The target is coiled-coil-helix-coiled-coil-helix domain-containing protein 7, a small, largely helical protein, and the binder is a nanobody. The site spans two target helices and their adjoining loops, with hydrophobic side chains beside a polar, charged stretch. Every structure and outcome here is a computed prediction, and nothing has been measured in an assay.

Target sequence: MSRNVQRLRDHDTNPCLAETDASRQCMDDNNYRKDMCASYFLKYKNCRKFWHAIMIQRRRDDVKPNMPTADERENILKSIGGTPY

Starting nanobody: EVQLVESGGGLVQAGGFLRLSCELRGSTSSGYNVAWFRQAPGKEREFVAGMFGFPFYKEFVKGRFTISRDNAKSTVYLQMSSLKPEDTAIYFCARLNPSISDDLGGVSWYWGRGTQVTVSS

The predicted pose of the binder on its target:
């Protein structure tokens, strides 16, 4: 597999990739004005908090990988009816 | 070995309030992920609110319900206010089981027995 495929697999280690991209897009669209993008930054921060809490529980319970994979994360979100952030 | 004991359910008039409690027995960890679900007669169980590093609420309860945690008592609370007849349900406390098994293909929860909330008009 190429290095480009390895970066696409970063979904397994970066649960907040979409929120990062959305925040960047907002800043690009709004001439880098932070006040225009506060809701996107909040979503990113809450995404980090949510998955960190789950990662810490998995680490405590010796579940590997500690960060859930992309498929595992999708199942967790489905069980609560969508994203909480 | 984790046990979840709900309490605080009952009969209340519309506009009233209740506080549900969920005691986590066999665990003293402050890092656990706990949620409240509810199930009305003839309906599927639905997520209501949860503690996953921060309080999260479904839109149908936002502004009316508050989830909180007392780590010293290993207890999670759901403070319910402005109750409506459509809030009538069995309320379940649940702890996220973080394990993903190939057999299940997904996530599971450790469930309490539930506590009945009935809101009369």
């Amino acid at each position: 597999m190429s290095r480009n495929v390895q970066r696409l697999r970063d979904h397994d280690t970066n649960p907040c990739l979409a929120e990062t991209d959305a925040s960047r897009q907002c800043m690009d669209d709004n001439n880098y004005r932070k006040d225009m993008c506060a809701s996107y930054f909040l979503k990113y921060k809450n995404c980090r908090k949510f998955w960190h809490a789950i990662m810490i529980q998995r680490r405590r319970d010796d579940v590997k990988p500690n960060m859930p994979t992309a498929d595992e994360r999708e199942n967790i979100l489905k069980s609560i009816g969508g994203t909480p952030y | 070995e984790v046990q979840l004991v709900e309490s605080g359910g009952g009969l209340v008039q519309a506009g009233g309030f209740l506080r549900l409690s969920c005691e986590l027995r066999g665990s003293t960890s402050s890092g656990y992920n706990v949620a409240w679900f509810r199930q009305a007669p003839g309906k599927e169980r639905e997520f209501v609110a949860g503690m996953f590093g921060f309080p999260f609420y479904k839109e149908f309860v936002k502004g009316r319900f508050t989830i909180s945690r007392d780590n010293a008592k290993s207890t999670v609370y759901l403070q319910m206010s402005s109750l409506k007849p459509e809030d009538t349900a069995i309320y379940f406390c649940a702890r996220l089981n973080p394990s993903i098994s190939d057999d299940l293909g997904g996530v599971s929860w450790y469930w309490g027995r539930g506590t009945q909330v009935t809101v009369s008009s």

Residues are numbered sequentially along each chain, not by an antibody scheme. At the start, the binder's CDR1 hydrogen bonds to target Ala53, Gln57 and Arg60. CDR2 lies against target Asn46, Lys49, Phe50 and Pro84, while CDR3 reaches from target Ile54 through Asp61 and across to Asn75 through Ile80. Framework Phe47 also touches target Ile80. Every swap is in the binder, and each step builds on the running best.

## Step 1: CDR2 and CDR3

Swapped into the starting design, Phe56 to Tyr, Lys58 to Arg and Trp109 to Leu sharply impair predicted binding. Both CDR2 swaps keep their contacts, Tyr56 with target Pro84 and Arg58 with the backbone of target Gly81. In CDR3, leucine cannot replace tryptophan's hydrogen bond to target Ser79 and no longer reaches target Ile80. Binder Leu96 also slips off target Ile54. Position 109 is the likeliest culprit, though it is not tested alone.

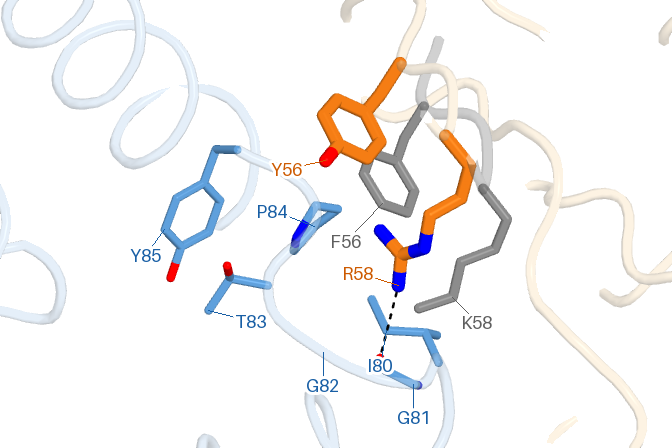
Phe56 to Tyr and Lys58 to Arg near target Gly81 and Pro84, with old side chains gray, new ones orange and target residues blue. The close-ups each come from a single predicted structure, whose polar contacts are dashed; the text follows the consensus of the predictions, so the two can differ.

## Step 2: CDR1 and CDR2

Ser29 to Pro, Gly31 to Arg and Phe52 to Asn versus the running best: a tie in predicted binding. Pro29 gives up a hydrogen bond to target Arg60, and Arg31 brings a like charge close to that residue. Asn52 still rests against target Phe50. New packing of binder Asn33 on target Ile54 and binder Phe56 on target Ile80 may offset the costs. The starting design stays.

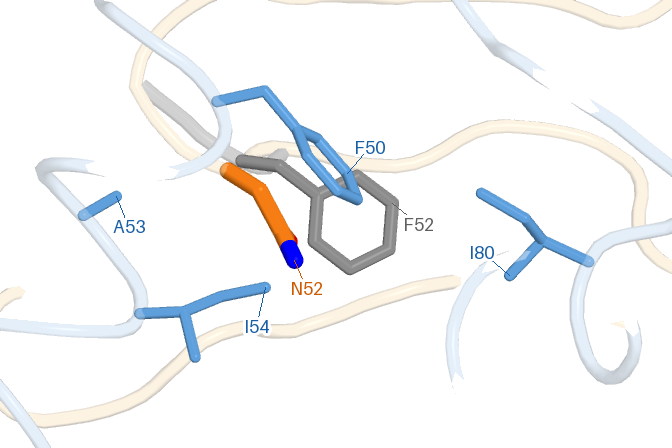
Phe52 to Asn beside target Phe50, Ala53, Ile54 and Ile80.

## Step 3: Positions 52, 56 and 99

With Phe52 to Leu, Phe56 to Lys and Ser99 to Tyr, the modelled complex seems far more loosely bound. No reliable pose emerges, so only the old contacts offer clues. The phenylalanines covered target Phe50 and Pro84, and Ser99 only grazed target Val63. A charged lysine may suit the nonpolar proline poorly, or tyrosine may crowd the loop around Val63.

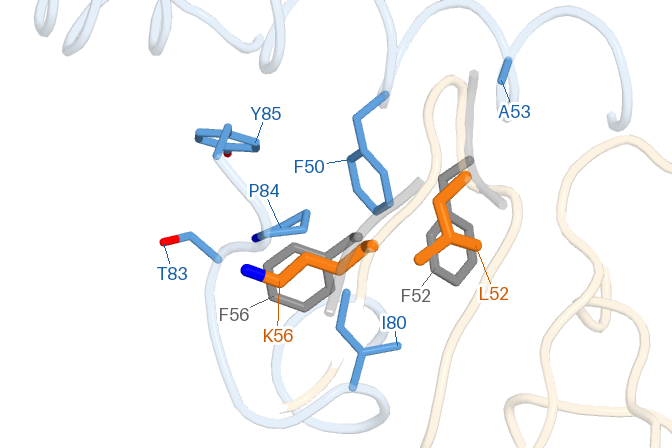
Phe52 to Leu and Phe56 to Lys near target Phe50, Ile80 and Pro84.

## Step 4: Positions 53, 99 and 109

The variant with Gly53 to Trp, Ser99 to Tyr and Trp109 to Arg is predicted to be a much worse binder than the running best. Again its placement is uncertain. Tryptophan adds bulk in CDR2 where glycine just brushed target Lys49 and Ala53, while arginine puts a charge where an aromatic ring met target Ser79 and Ile80. Either could be costly, as could Tyr99.

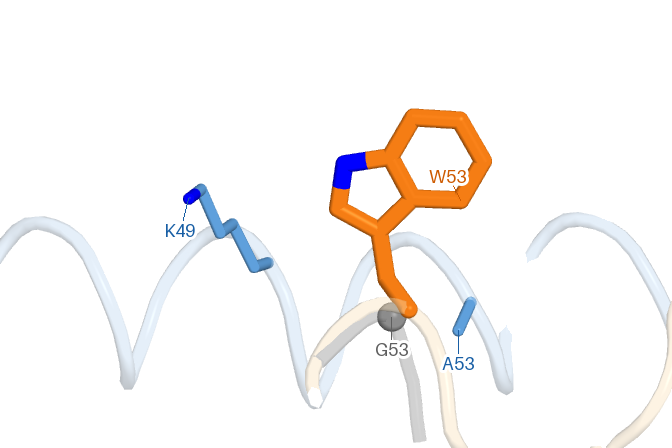
Gly53 to Trp beside target Lys49 and Ala53, laid onto the earlier design's pose.

## Step 5: Along CDR3

In silico, Leu96 to Gln, Ser99 to Asn and Gly105 to Asn should lower affinity substantially. Leu96 packed against target Ile54 and made a backbone hydrogen bond to target Gln57, but polar Gln96 hardly reaches either. Hydrogen bonds from binder Asn33 to target Gln57 and binder Pro98 to target Arg58 also vanish. Asn99 only skims target Asp61, and Asn105's new bond to target Asn75 evidently cannot make up for the loosened center.

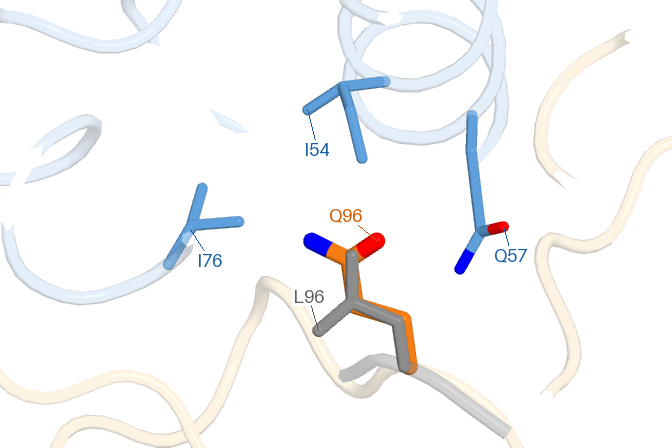
Leu96 to Gln among target Ile54, Gln57 and Ile76.

## Step 6: Positions 96, 99 and 109

Introduced together, Leu96 to Val, Ser99 to Asn and Trp109 to Leu greatly weaken predicted binding. Valine is hydrophobic but shorter than leucine, and it scarcely reaches target Ile54, while the bond to target Gln57 is gone. Leu109 holds no lasting contact. Asn99 settles on target Val63 and binder Phe37 on target Ile80, apparently too little in return. Reach seems to matter as well as hydrophobicity.

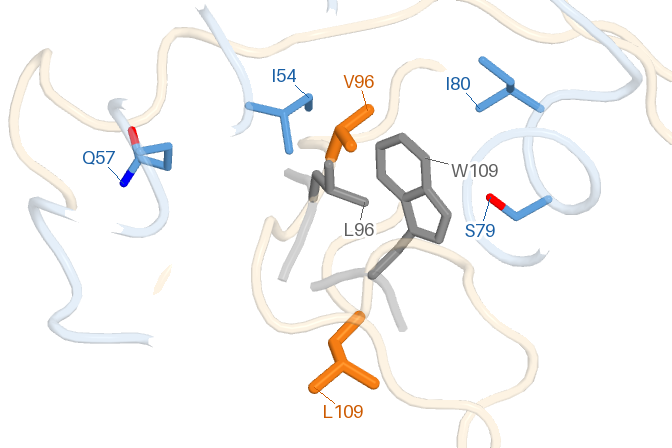
Leu96 to Val and Trp109 to Leu near target Ile54, Gln57, Ser79 and Ile80.

## Step 7: All three loops

Tyr32 to Asp, Phe56 to Val and Ser99 to Arg versus the running best: the predicted advantage goes to the variant. Tyr32 had only brushed target Gln57, whereas Asp32 forms a salt bridge with target Arg60. Arg99 hydrogen bonds to the backbone of target Asp61 and lies along Val63, a good use of its long chain and polar tip. Val56 keeps the contact with target Pro84, and binder Ile100 gains one with target Ile76. No swap can claim the credit alone, and all three carry forward as the running best.

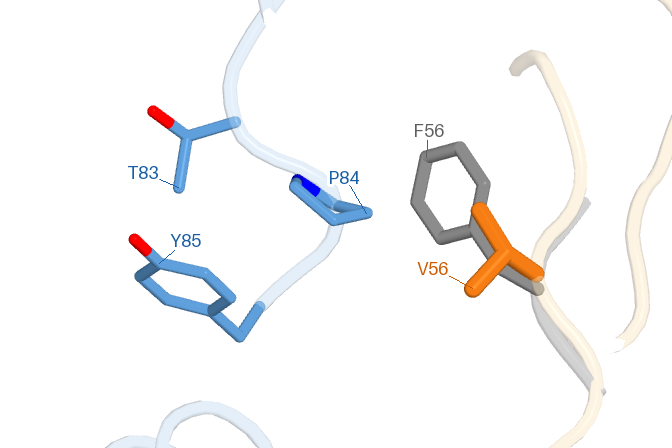
Phe56 to Val beside target Thr83, Pro84 and Tyr85.

## Step 8: Positions 53, 96 and 109

With Gly53 to Glu, Leu96 to Asp and Trp109 to Leu, the complex is predicted to be much more loosely bound. The binder finds no dependable position. Asp96 would press a charge against hydrophobic target Ile54, Leu109 cannot offer target Ser79 a side-chain hydrogen bond, and Glu53 adds bulk near target Ala53. Each is a plausible cause.

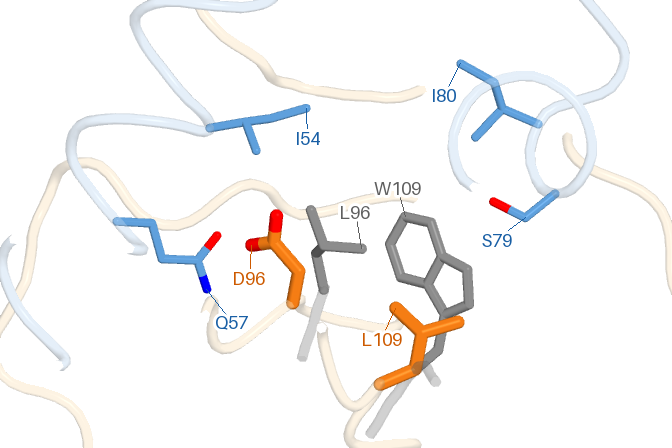
Trp109 to Leu and Leu96 to Asp near target Ile54, Gln57, Ser79 and Ile80, laid onto the earlier design's pose.

## Step 9: Positions 29, 32 and 56

The variant carrying Ser29 to Ile, Asp32 to Pro and Val56 to Thr is expected to bind about as well as the running best. Both CDR1 positions lose their links to target Arg60, salt bridge included. Threonine, shaped much like valine, stays on target Pro84 and adds a hydrogen bond to its backbone. Either the changes cancel or the Arg60 contacts contribute little. The step 7 design remains the running best.

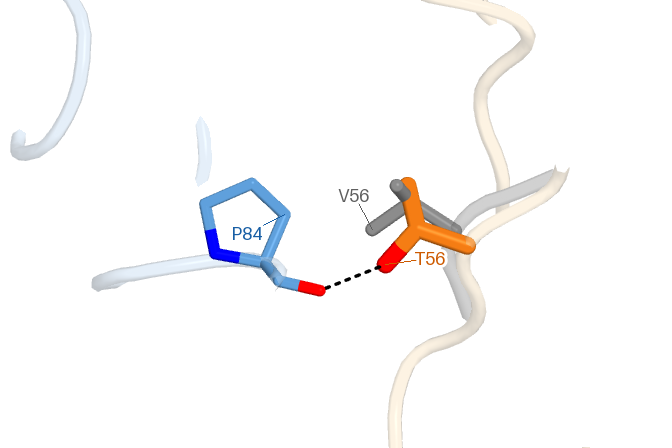
Val56 to Thr beside target Pro84.

## Step 10: Positions 29, 53 and 99

By computation, Ser29 to Gly, Gly53 to Trp and Arg99 to Gln should lower affinity. Trp53 finds room against target Ala53 and Ile56, so bulk there need not prevent docking. However, Gly29 drops the bond to target Arg60, and the shorter Gln99 loses the bond to target Asp61 and most of its contact with Val63. Binder Ile100 also leaves target Ile76. Since step 9 tolerates losing Ser29, position 99 or 53 is the likelier cause.

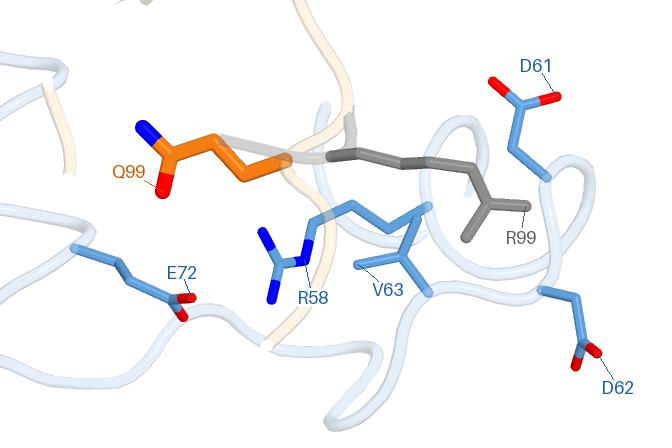
Arg99 to Gln near target Asp61, Asp62 and Val63.

## Step 11: Positions 29, 56 and 107

Swapped into the running best, Ser29 to Asp, Val56 to Thr and Val107 to Ile leave predicted binding essentially unchanged. Despite its opposite charge, Asp29 hardly engages target Arg60. Thr56 again bonds to the backbone of target Pro84. In CDR3, Ile107 keeps target Ile76 but lets go of Asn75 and Ser79, so the larger side chain buys no extra coverage. These swaps are not kept.

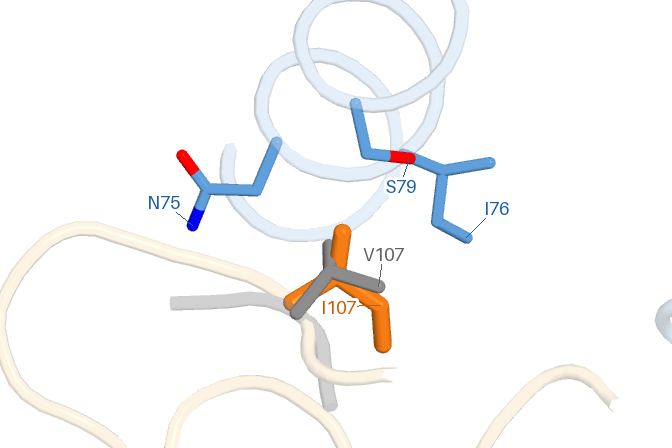
Val107 to Ile beside target Asn75, Ile76 and Ser79.

## Step 12: Positions 31, 99 and 109

Gly31 to Trp, Arg99 to Tyr and Trp109 to Asn versus the running best: a large predicted advantage to the running best. The variant has no trustworthy pose. Trp31 may crowd target Gln57 and Arg60, Tyr99 replaces the arginine that held target Asp61, and Asn109 is probably too small to cover target Ser79 and Ile80. Tyr99 has now appeared in three poorly placed variants, always alongside other suspect swaps.

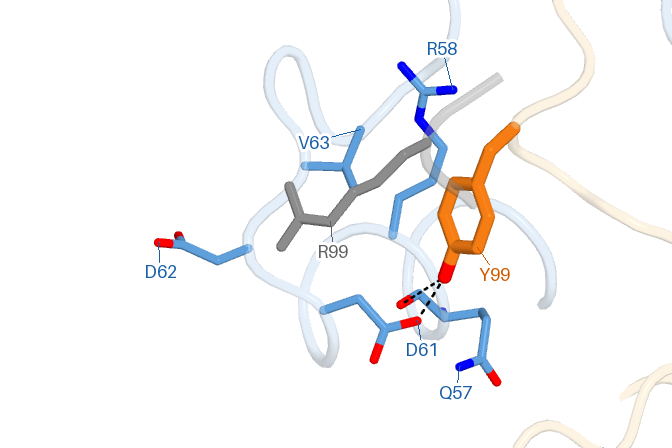
Arg99 to Tyr near target Arg58, Asp61 and Val63.

## Step 13: Positions 34, 108 and 109

With Val34 to Met, Ser108 to Leu and Trp109 to Tyr, the modelled complex seems more tightly bound. Ser108 had no stable partner, whereas Leu108 packs against target Ile76. Tyr109 gives up target Ile80 but hydrogen bonds to Ser79 and rests against it; like tryptophan, it combines a ring with a hydrogen bond donor. Position 34 stays off the target, so contacts do not reveal its role. Binder Phe52 gains target Ile54, while the salt bridge from Asp32 to target Arg60 disappears, again suggesting it is dispensable. This variant becomes the running best.

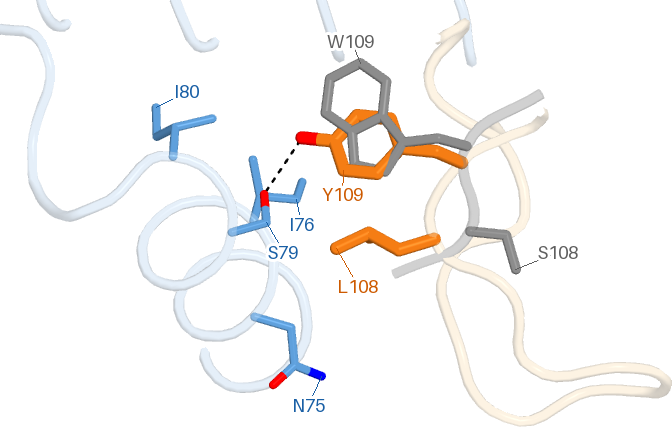
Trp109 to Tyr and Ser108 to Leu beside target Ile76, Ser79 and Ile80.

## Step 14: Positions 31, 33 and 96

The variant with Gly31 to Ala, Asn33 to Phe and Leu96 to Phe is computed to be a far worse binder than the running best. Both rings pack against target Ile54, but the hydrogen bonds go: from Asn33 to target Ala53 and Gln57, and from Leu96's backbone to Gln57. A salt bridge between binder Arg95 and target Asp61 is also lost, and Ala31 makes no lasting contact. Nonpolar bulk appears a poor substitute for this polar network.

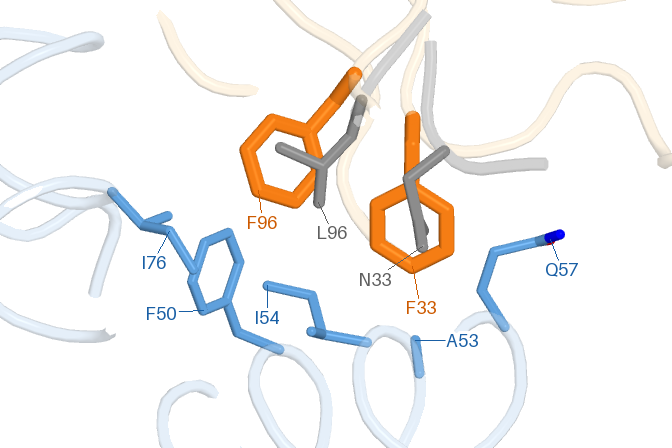
Asn33 to Phe and Leu96 to Phe near target Ala53, Ile54, Gln57 and Ile76.

## Step 15: Positions 56, 96 and 98

In silico, Val56 to Ile, Leu96 to Ala and Pro98 to Ile should reduce affinity. Ile56 adds target Phe50 to its Pro84 contact. Ala96 keeps the backbone bond to target Gln57 but is too short for Ile54. Ile98 retains its backbone bond to target Arg58, yet packs on Ile54 and Ile76 instead of Gln57, Arg58 and Asp61. Binder Ile100 and Leu108 both leave target Ile76, a rearrangement that may outweigh the restored Asp32 salt bridge and binder Val107's renewed packing.

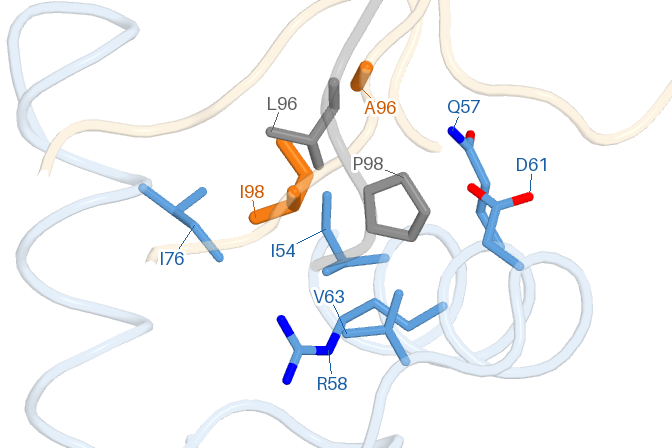
Pro98 to Ile and Leu96 to Ala near target Ile54, Gln57, Arg58 and Ile76.

## Step 16: Positions 31, 96 and 99

Placed in the running best, Gly31 to Glu, Leu96 to Gln and Arg99 to Glu severely impair predicted binding. No convincing pose results. Glu31 could in principle pair with target Arg60, but Gln96 removes the hydrophobic partner of target Ile54, and Glu99 brings negative charge toward target Asp61 and Asp62, where repulsion is likely.

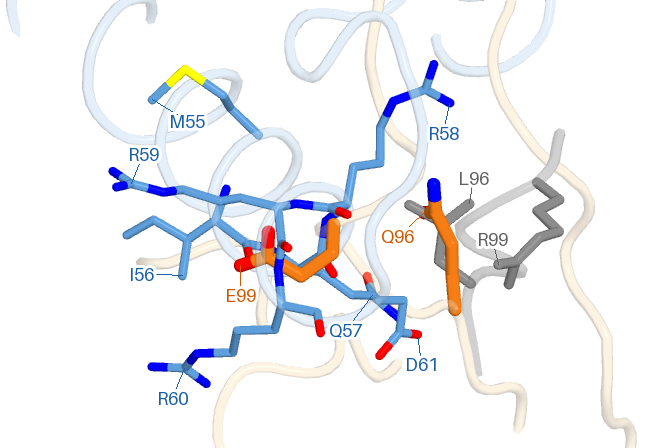
Leu96 to Gln and Arg99 to Glu near target Gln57, Arg58 and Asp61, laid onto the earlier design's pose.

## What the predictions favor

The best design overall comes from step 13. It carries Tyr32 to Asp, Val34 to Met, Phe56 to Val, Ser99 to Arg, Ser108 to Leu and Trp109 to Tyr. It is predicted to bind better than the start, with a confidently modelled interface.

Final nanobody: EVQLVESGGGLVQAGGFLRLSCELRGSTSSGDNMAWFRQAPGKEREFVAGMFGFPVYKEFVKGRFTISRDNAKSTVYLQMSSLKPEDTAIYFCARLNPRISDDLGGVLYYWGRGTQVTVSS

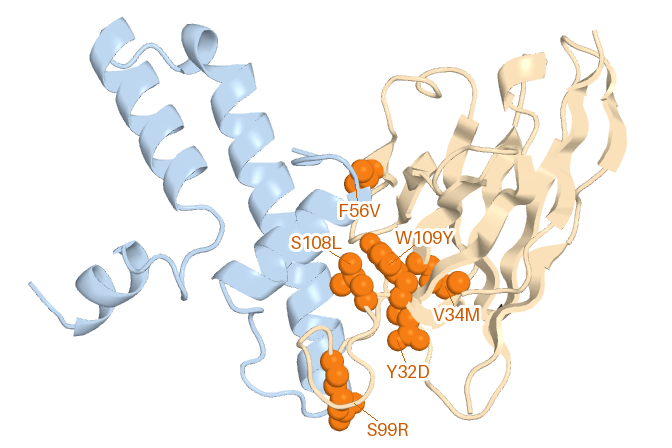
The whole final complex, with the target pale blue, the binder pale orange and side chains that differ from the start as orange spheres.

At the center, the predictions favor binder Leu96 against target Ile54, with Asn33 hydrogen bonding to target Ala53 and Gln57 and Pro98 against target Arg58. Every variant replacing Leu96 fares worse, although none changes it alone. Target Asp61 appears to suit arginines, with Arg95 pairing to its side chain and Arg99 to its backbone. Target Ile76 takes aliphatic partners at 100 and 108, and target Ser79 an aromatic hydrogen bond donor at 109, either tryptophan or tyrosine.

Around this core, binder Phe47 covers target Ile80, and Phe52 and Phe54 cover target Phe50. Valine or threonine suffices at 56 against target Pro84, and the CDR1 contacts with target Arg60 look optional. The predictions argue against shortening, enlarging or adding polarity to Leu96, trading Asn33's hydrogen bonds for bulk, replacing Gly53, putting tyrosine or an acid at 99, and removing the ring at 109.